# Tuning an antibody Fv against a Sushi domain of human CUB and sushi domain-containing protein 1

Target Sushi domain: VACPSIEAQLSEHVIWRLVSGSLNEYGAQVLLSCSPGYYLEGWRLLRCQANGTWNIGDERPSCRV

Starting Fv: VH: QITLKESGPTLVKPTQTLTLTCTVSGFSLTSYDVNWIRQPPGKALEWLGVIWYNDNKYYNAAFMSRLTITKDNSKNQVVLTMNNMDPVDTATYYCAREDVSYNELKIDYWGQGTLVTVSS VL: DIQMTQSPSSLSASVGDRVTITCKASQDKQGYLAWYQQKPGKAPKLLIYDASDRYTGVPDRFSGSGYGTDFTFTISSLQPEDIATYFCQQQYRTYSTFGQGTKLEIK

A model of the two together, with the target as the first chain:
């Protein structure tokens, strides 16, 4: 099972790092943060779920001042 | 060897400000998050907030008006400041490391805790 | 705002019994769930993370399962040293919430 590219799921200023699994495959986990000066809103740790989606839901991660 | 140790006053009067210092060893504050959690005697654990490796801070909404967490990476210290203390804030206060470098987020190492009593 | 409700609040069981504790989240936000053991006067110790994964050094009689809003922690064969209070904890987005705890005693 594969998920869409994580970069396509994230807004500008969101930084991500793979912390578990293989990127964009089921079970992959990415840790989010923001460019300096920004605060993350939304999920900090995203998982590529068995249904082929990231657990972003309707609360897309974003970075605000 | 990974350790966290809470230090500061054990008795505070109502309305005073509490300042606790968590001194860490065996890991870098630039690589791990530190949480503050408290436990009133005989009661449940209560999450207060977290300071991330990158200095971002997030607080429990119930406390955010009077709670501040800061750190000094070079001194291996994380500081909790809580204003306007009240007897209901009597609790054991813990600092705890959150490992974000591997798998799932997990709070894997805890300090021994320090009991803070708030009374007249 | 996610609340975690544990059941039961206290439990008595005999050595060798299978013990089950549940934790229910007020909403299914697919947060990250962990279980902790706390003995009197001591800090909590992590047992289970990500609902079902045992932390390093944790005996295999301890297990966790569940998804969504309903999570279960099980001790397959209770030992005398398992007397403790057990807490669930969910990390949801950037926040954490602990359950109220379950005090486990031996009959």
């Amino acid at each position: 099972v594969a998920c869409p590219s994580i970069e396509a799921q994230l807004s500008e200023h969101v930084i991500w790092r793979l912390v578990s699994g293989s990127l964009n495959e089921y079970g992959a986990q990415v840790l989010l943060s923001c460019s300096p000066g920004y605060y993350l809103e939304g999920w900090r740790l995203l998982r590529c779920q068995a249904n082929g989606t990231w657990n972003i839901g309707d609360e897309r991660p974003s970075c605000r001042v | 060897q990974i350790t966290l140790k809470e230090s500061g006053p054990t008795l505070v009067k109502p309305t005073q400000t509490l300042t606790l210092t968590c001194t860490v060893s065996g890991f870098s504050l630039t690589s791990y998050d530190v949480n503050w959690i408290r436990q009133p005697p005989g009661k449940a654990l209560e999450w207060l907030g977290v300071i991330w490796y990158n200095d971002n801070k997030y607080y429990n909404a119930a406390f955010m008006s009077r709670l501040t967490i800061t750190k000094d990476n070079s001194k291996n210290q994380v500081v909790l400041t809580m204003n306007n203390m009240d007897p209901v804030d009597t609790a054991t206060y813990y600092c705890a490391r959150e490992d974000v470098s591997y798998n799932e987020l997990k709070i894997d190492y805890w300090g021994q805790g320090t009991l803070v009593t708030v009374s007249s | 705002d996610i609340q975690m409700t544990q059941s039961p609040s206290s439990l008595s069981a005999s050595v060798g019994d299978r013990v089950t504790i549940t934790c229910k989240a007020s909403q299914d936000k697919q947060g990250y769930l962990a279980w902790y053991q706390q003995k009197p006067g001591k800090a909590p110790k992590l047992l289970i993370y990500d609902a079902s994964d045992r932390y390093t050094g944790v005996p295999d009689r301890f297990s966790g399962s569940g998804y969504g809003t309903d999570f279960t922690f099980t001790i397959s064969s209770l030992q005398p040293e398992d007397i403790a209070t057990y807490f669930c904890q969910q990390q949801y987005r950037t926040y954490s919430t602990f359950g109220q705890g379950t005090k486990l005693e031996i009959k």

The site lay mostly on the target's strands, where Leu31, Tyr39, Leu40 and Leu45 offered hydrophobic surface and Arg17 and Arg47 carried positive charge. Loops added Trp43, Arg44, Asn55 and Glu59.

Binder residues are marked heavy or light, and numbering is sequential along each chain. Every structure here, and every gain, loss or tie, was computed rather than measured. Each candidate was built on the incumbent, the best design up to that point.

## 1. Heavy Asn103Gly and light Ser96Tyr

Against the starting design, this pair was predicted to win on binding. The start had no reliable pose to compare contacts with. In the new model, heavy Gly103 in CDR-H3 only grazed target Val19, Ser20, Gln29 and Leu45, while light Tyr96 in CDR-L3 made no consistent contact. Glycine may have let its loop sit closer, but neither change was tested alone. Both were carried forward.

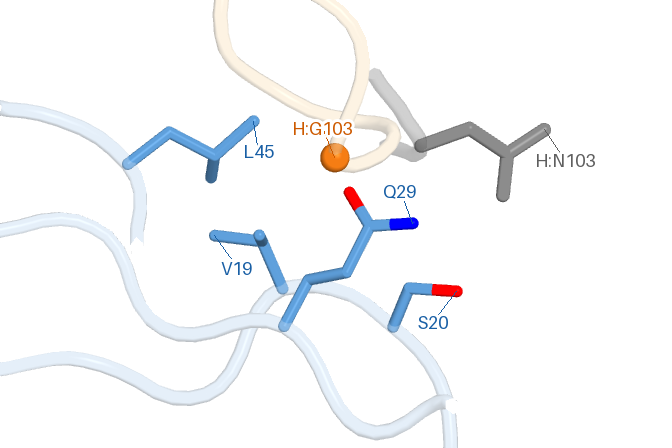
Heavy Asn103Gly, with the old side chain in gray, the new in orange, and target Val19, Ser20, Gln29 and Leu45 in blue. The close-ups each come from a single predicted structure, whose polar contacts are dashed; the description keeps to bonds found in a majority of the models.

## 2. Heavy Asn56Phe

This variant's affinity was estimated to be lower than the incumbent's. In CDR-H2, the asparagine had hydrogen-bonded to the backbone of target Tyr38 and rested against Tyr39. Phenylalanine, whose side chain cannot make that bond, lay against target Ser33 and Cys34 instead. Neighboring binder residues gained contacts, but the new arrangement apparently fitted less well.

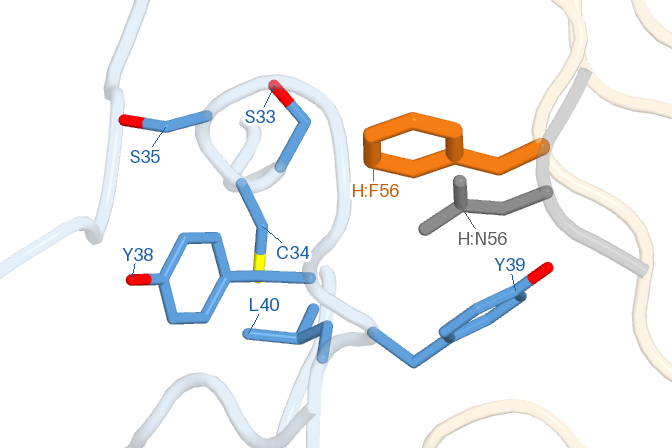
Heavy Asn56Phe with target Ser33, Cys34, Tyr38 and Tyr39.

## 3. Heavy Trp52Tyr

The modelled outcome of this change was a less stable complex. The CDR-H2 tryptophan had packed against target Leu40 and Arg44, and with tyrosine there was no dependable pose. A smaller ring may have covered too little of that surface.

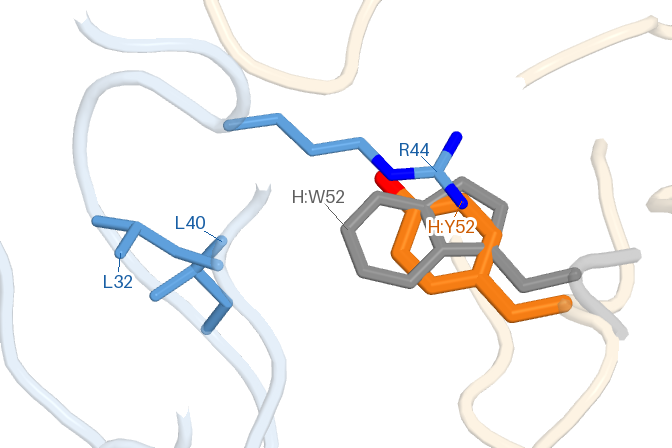
Heavy Trp52Tyr with target Leu32, Leu40 and Arg44.

## 4. Light Asp50Tyr and light Tyr92Ile

With these two changes, predicted binding went down. Light Asp50 in CDR-L2 had formed a salt bridge with target Arg47, which the tyrosine merely brushed, and light Tyr32 also lost its packing there. Light Ile92 in CDR-L3 still lay against target Trp43, and light Arg93 gained a salt bridge to target Asp58. The looser hold on target Arg47 was a plausible cause, though the changes were not separated.

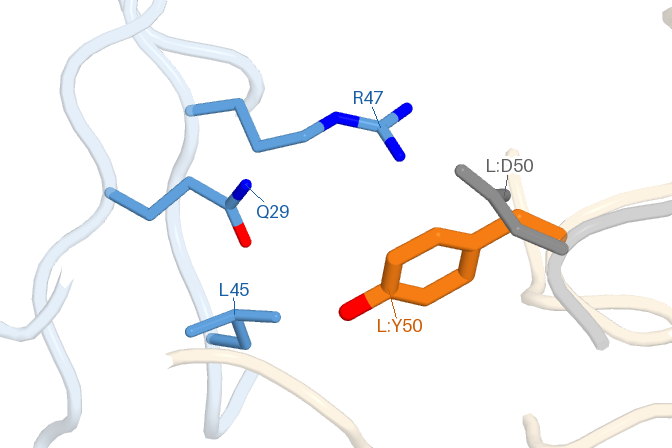
Light Asp50Tyr with target Gln29, Leu45 and Arg47.

## 5. Heavy Trp52His and heavy Lys57Phe

For this candidate, the computed strength of binding shrank sharply. No reliable pose remained. Heavy Lys57 had hardly touched target Tyr39, whereas heavy Trp52 had covered target Leu40 and Arg44. Candidate 3 made the missing tryptophan the likelier culprit, but the phenylalanine may have added to the loss.

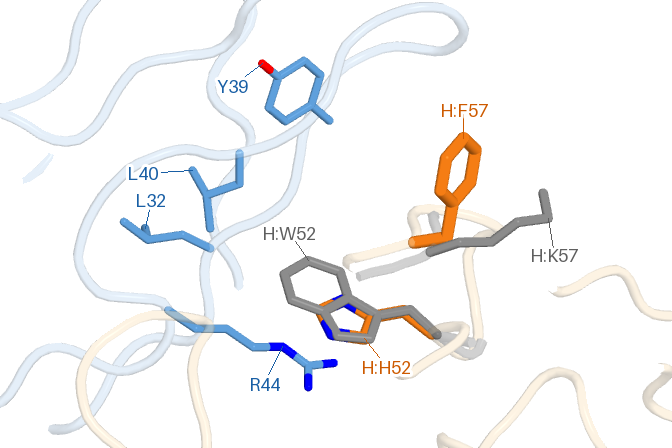
Heavy Trp52His and Lys57Phe with target Leu32, Tyr39, Leu40 and Arg44.

## 6. Heavy Asp33Trp and heavy Asn56Ile

When these changes were introduced, the complex was predicted to be much weaker. They removed the CDR-H1 carboxylate that paired with target Arg44 and the amide that bonded to the backbone of target Tyr38. Neither hydrophobic replacement could supply those interactions, but without a trustworthy pose or separate tests, the blame could not be divided.

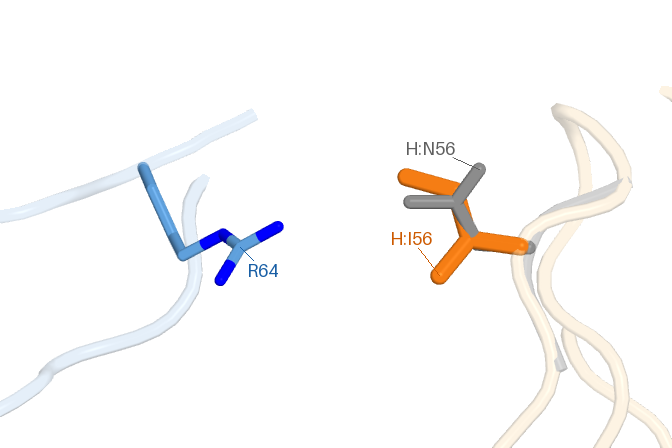
Heavy Asn56Ile with target Arg64, the old binder laid onto the new pose.

## 7. Heavy Leu105Ile and light Lys29Val

Against the incumbent, this pair was predicted to tie on binding. Heavy Leu105 in CDR-H3 had packed against target Leu45, and light Lys29 in CDR-L1 had skimmed target Trp43 and Asp58. Neither replacement kept a steady contact. New links from heavy Glu98 to target Arg44 and from light Gln30 to target Asn55 may have compensated. The incumbent stayed.

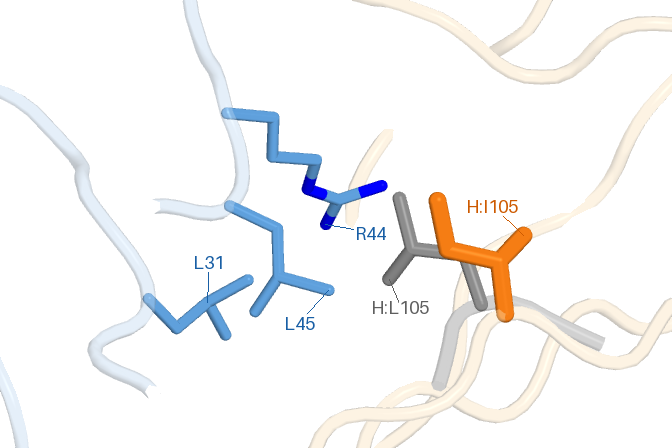
Heavy Leu105Ile with target Leu31, Arg44 and Leu45.

## 8. Light Tyr92Gly

This variant's affinity was estimated to be far higher than the incumbent's. The tyrosine had leaned on target Trp43, while glycine made a main-chain hydrogen bond to the backbone of target Arg44. Removing the side chain probably gave CDR-L3 the room or flexibility to form a bond that neither tyrosine nor isoleucine had made.

Light Gln30 now packed against target Trp43, and the heavy Gly103 backbone bonded to target Arg47. Heavy Trp52 traded target Leu40 for Ser33, and heavy Asn56 lost its contacts with target Tyr38 and Tyr39, so those appeared dispensable here. This candidate became the incumbent.

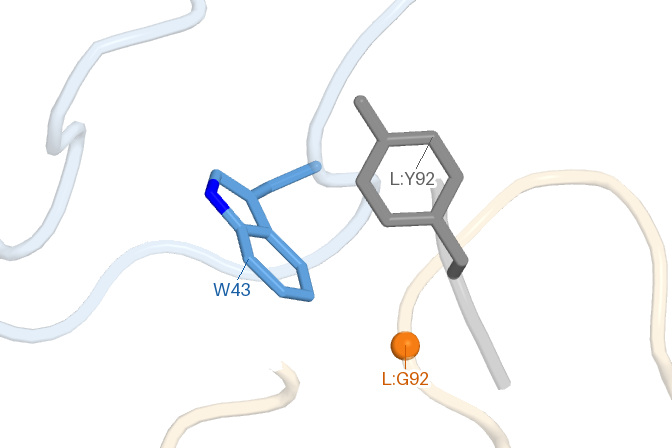
Light Tyr92Gly with target Trp43, the old binder laid onto the new pose.

## 9. Heavy Asn54Asp

The modelled outcome was a slightly more stable complex. Both residues at this CDR-H2 position only grazed target Ser33, so local contacts did not explain the gain. Elsewhere, heavy Tyr102 formed a backbone-to-backbone hydrogen bond with target Val19, and the added negative charge may have suited the arginine-rich site. The change was kept.

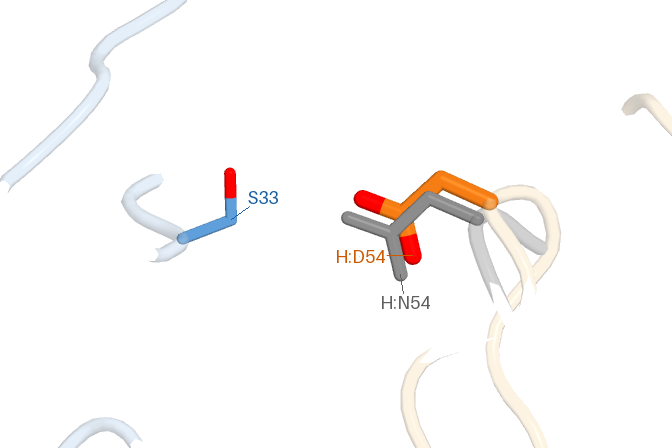
Heavy Asn54Asp with target Ser33.

## 10. Light Thr94Leu

With this change, expected binding went down. The CDR-L3 threonine had packed against target Leu40. Leucine reached target Arg44 as well, and the pose shifted. Heavy Asp33 and Trp52 left target Arg44 for Arg17, which lost its bond to heavy Tyr53. The larger side chain seemed to crowd the heavy chain out of a better arrangement.

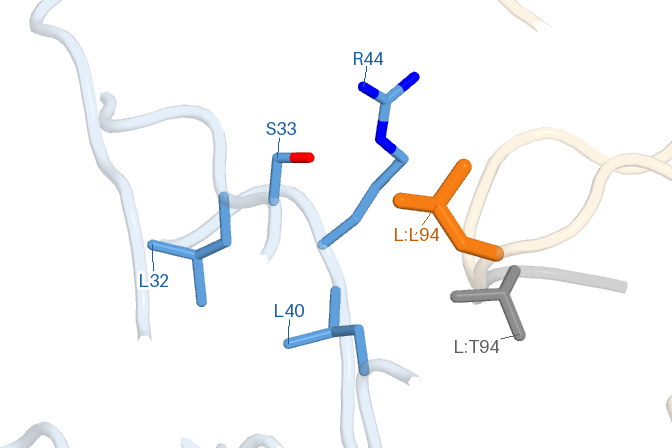
Light Thr94Leu with target Leu32, Ser33, Leu40 and Arg44.

## 11. Heavy Trp52Asn and light Gln30Leu

For this variant, the predicted strength of binding fell steeply. Heavy Asn52 offered a hydrogen bond to target Arg44 in place of tryptophan's packing on it and Ser33. Light Gln30 had packed against target Trp43 and Asn55 and hydrogen-bonded to the latter, while leucine only brushed Trp43. Both chains thus gave up contacts, and either change could have mattered.

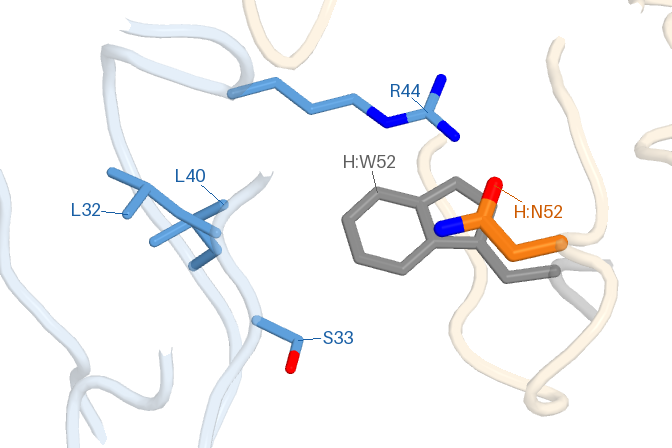
Heavy Trp52Asn with target Leu32, Ser33, Leu40 and Arg44.

## 12. Heavy Val100Ile

When this change was introduced, the modelled complex was about as tight as before. Both side chains packed from CDR-H3 onto target Leu31, and heavy Tyr53 gained packing on target Arg17. The extra carbon seemed tolerated without benefit, so valine stayed.

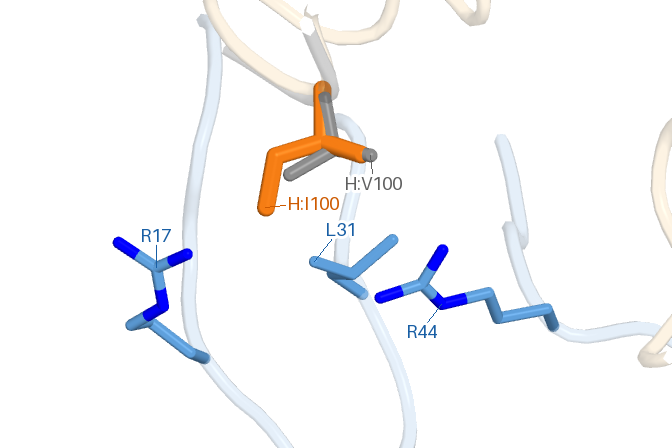
Heavy Val100Ile with target Arg17, Leu31 and Arg44.

## 13. Heavy Tyr53Glu and light Lys29Val

Against the incumbent, these changes gave a predicted tie on binding. Heavy Glu53 replaced a hydrogen bond to target Arg17 with a salt bridge, and light position 29 still only skimmed target Trp43. Heavy Trp52 and Asn56 gained contacts, but CDR-H3 lost its backbone bond to target Val19 and its packing on Leu45. The effects may have cancelled, and neither change was kept.

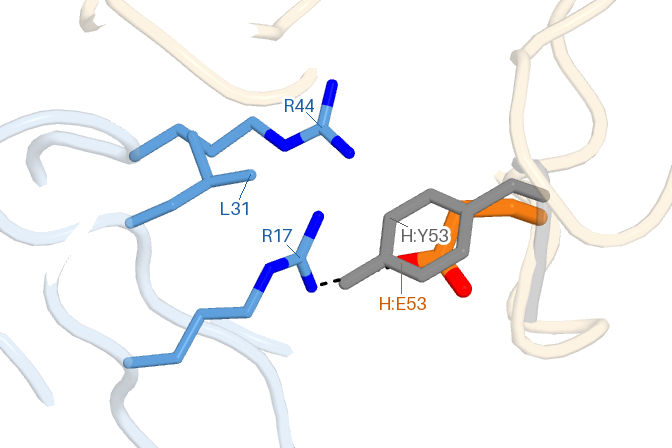
Heavy Tyr53Glu with target Arg17, Leu31 and Arg44.

## 14. Light Tyr32Ala and light Arg93Asp

This candidate's affinity was estimated to be below the incumbent's. Light Tyr32 in CDR-L1 had packed against target Trp43, Leu45 and Arg47 and hydrogen-bonded to Asn55 and the Leu45 backbone. Alanine kept none of this. Light Arg93 had lain on target Trp43 and paired with Glu59, which aspartate would tend to repel. The pose shifted, again moving heavy Asp33 and Trp52 from target Arg44 to Arg17. Either change could have been responsible.

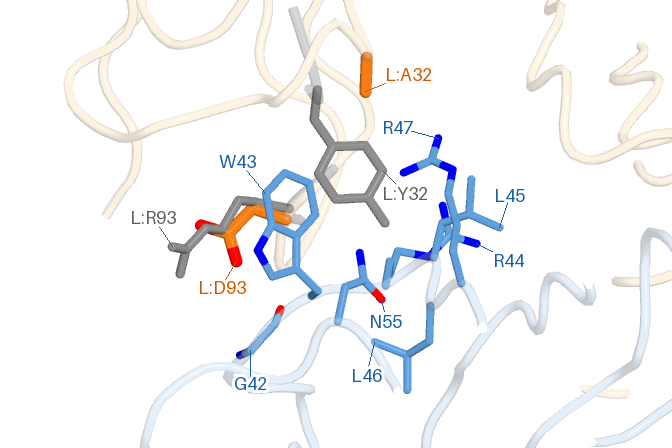
Light Tyr32Ala and Arg93Asp with target Trp43, Arg44, Leu45, Arg47 and Asn55.

## 15. Light Arg93Tyr and light Thr94Asn

The computed outcome of this pair was a destabilized complex. Light Tyr93 still packed against target Trp43, but met Glu59 with packing and a hydrogen bond instead of a salt bridge. Light Asn94 exchanged packing on target Leu40 for a bond to its backbone. Heavy-chain hydrogen bonds to target Arg17 and Arg47 also disappeared. Together, the new contacts apparently fell short of the old.

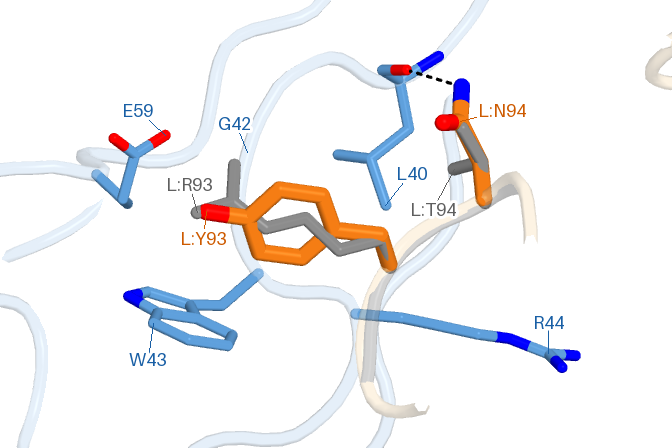
Light Arg93Tyr and Thr94Asn with target Leu40, Trp43 and Glu59.

## 16. Light Lys29Tyr

With this change, predicted binding dropped. Both residues scarcely touched target Trp43, so direct contacts gave no explanation. Hydrogen bonds from light Gln30 to target Asn55 and from heavy Tyr102 to target Val19 were lost, suggesting an indirect effect of the bulky ring.

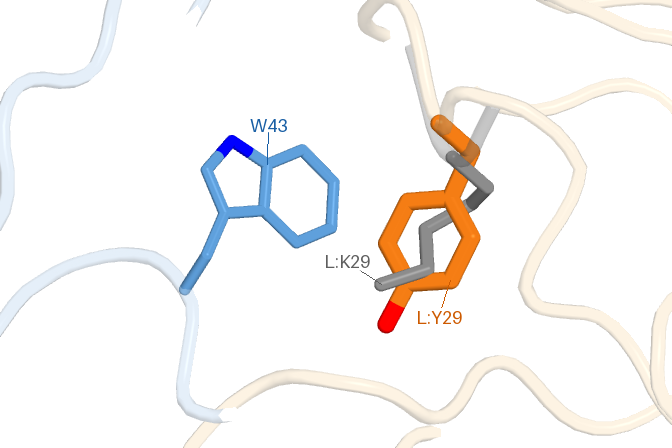
Light Lys29Tyr with target Trp43.

## The best design and what the target wants

Candidate 9 ranked best, with a confidently modelled interface and predicted binding far better than the start's. It carried heavy Asn54Asp and Asn103Gly with light Tyr92Gly and Ser96Tyr.

Final Fv: VH: QITLKESGPTLVKPTQTLTLTCTVSGFSLTSYDVNWIRQPPGKALEWLGVIWYDDNKYYNAAFMSRLTITKDNSKNQVVLTMNNMDPVDTATYYCAREDVSYGELKIDYWGQGTLVTVSS VL: DIQMTQSPSSLSASVGDRVTITCKASQDKQGYLAWYQQKPGKAPKLLIYDASDRYTGVPDRFSGSGYGTDFTFTISSLQPEDIATYFCQQQGRTYYTFGQGTKLEIK

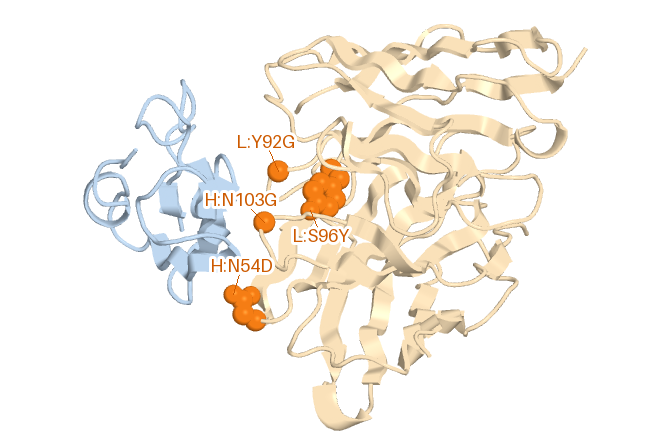
The final complex, with the target pale blue, the binder pale orange, and side chains that differ from the start as orange spheres.

The predictions favored a partner for each of the site's arginines: acidic heavy Asp33 and the broad ring of heavy Trp52 for target Arg44, acidic light Asp50 for target Arg47, and tyrosine or perhaps glutamate at heavy 53 for target Arg17. Around target Trp43, Asn55 and Glu59, they favored side chains that combined packing with polar bonds, namely light Gln30, Tyr32 and Arg93.

They also favored close backbone approach, through light Gly92 and heavy Tyr102 and Gly103. Modest side chains at heavy Val100, heavy Leu105 and light Thr94 covered target Leu31, Leu45 and Leu40 respectively, while heavy Tyr58 lay against target Tyr39.

The models argued against shrinking heavy Trp52, placing leucine at light 94, or adding an aromatic ring at heavy 56 or light 29. Removing the salt bridges also looked costly, although that evidence came only from paired changes.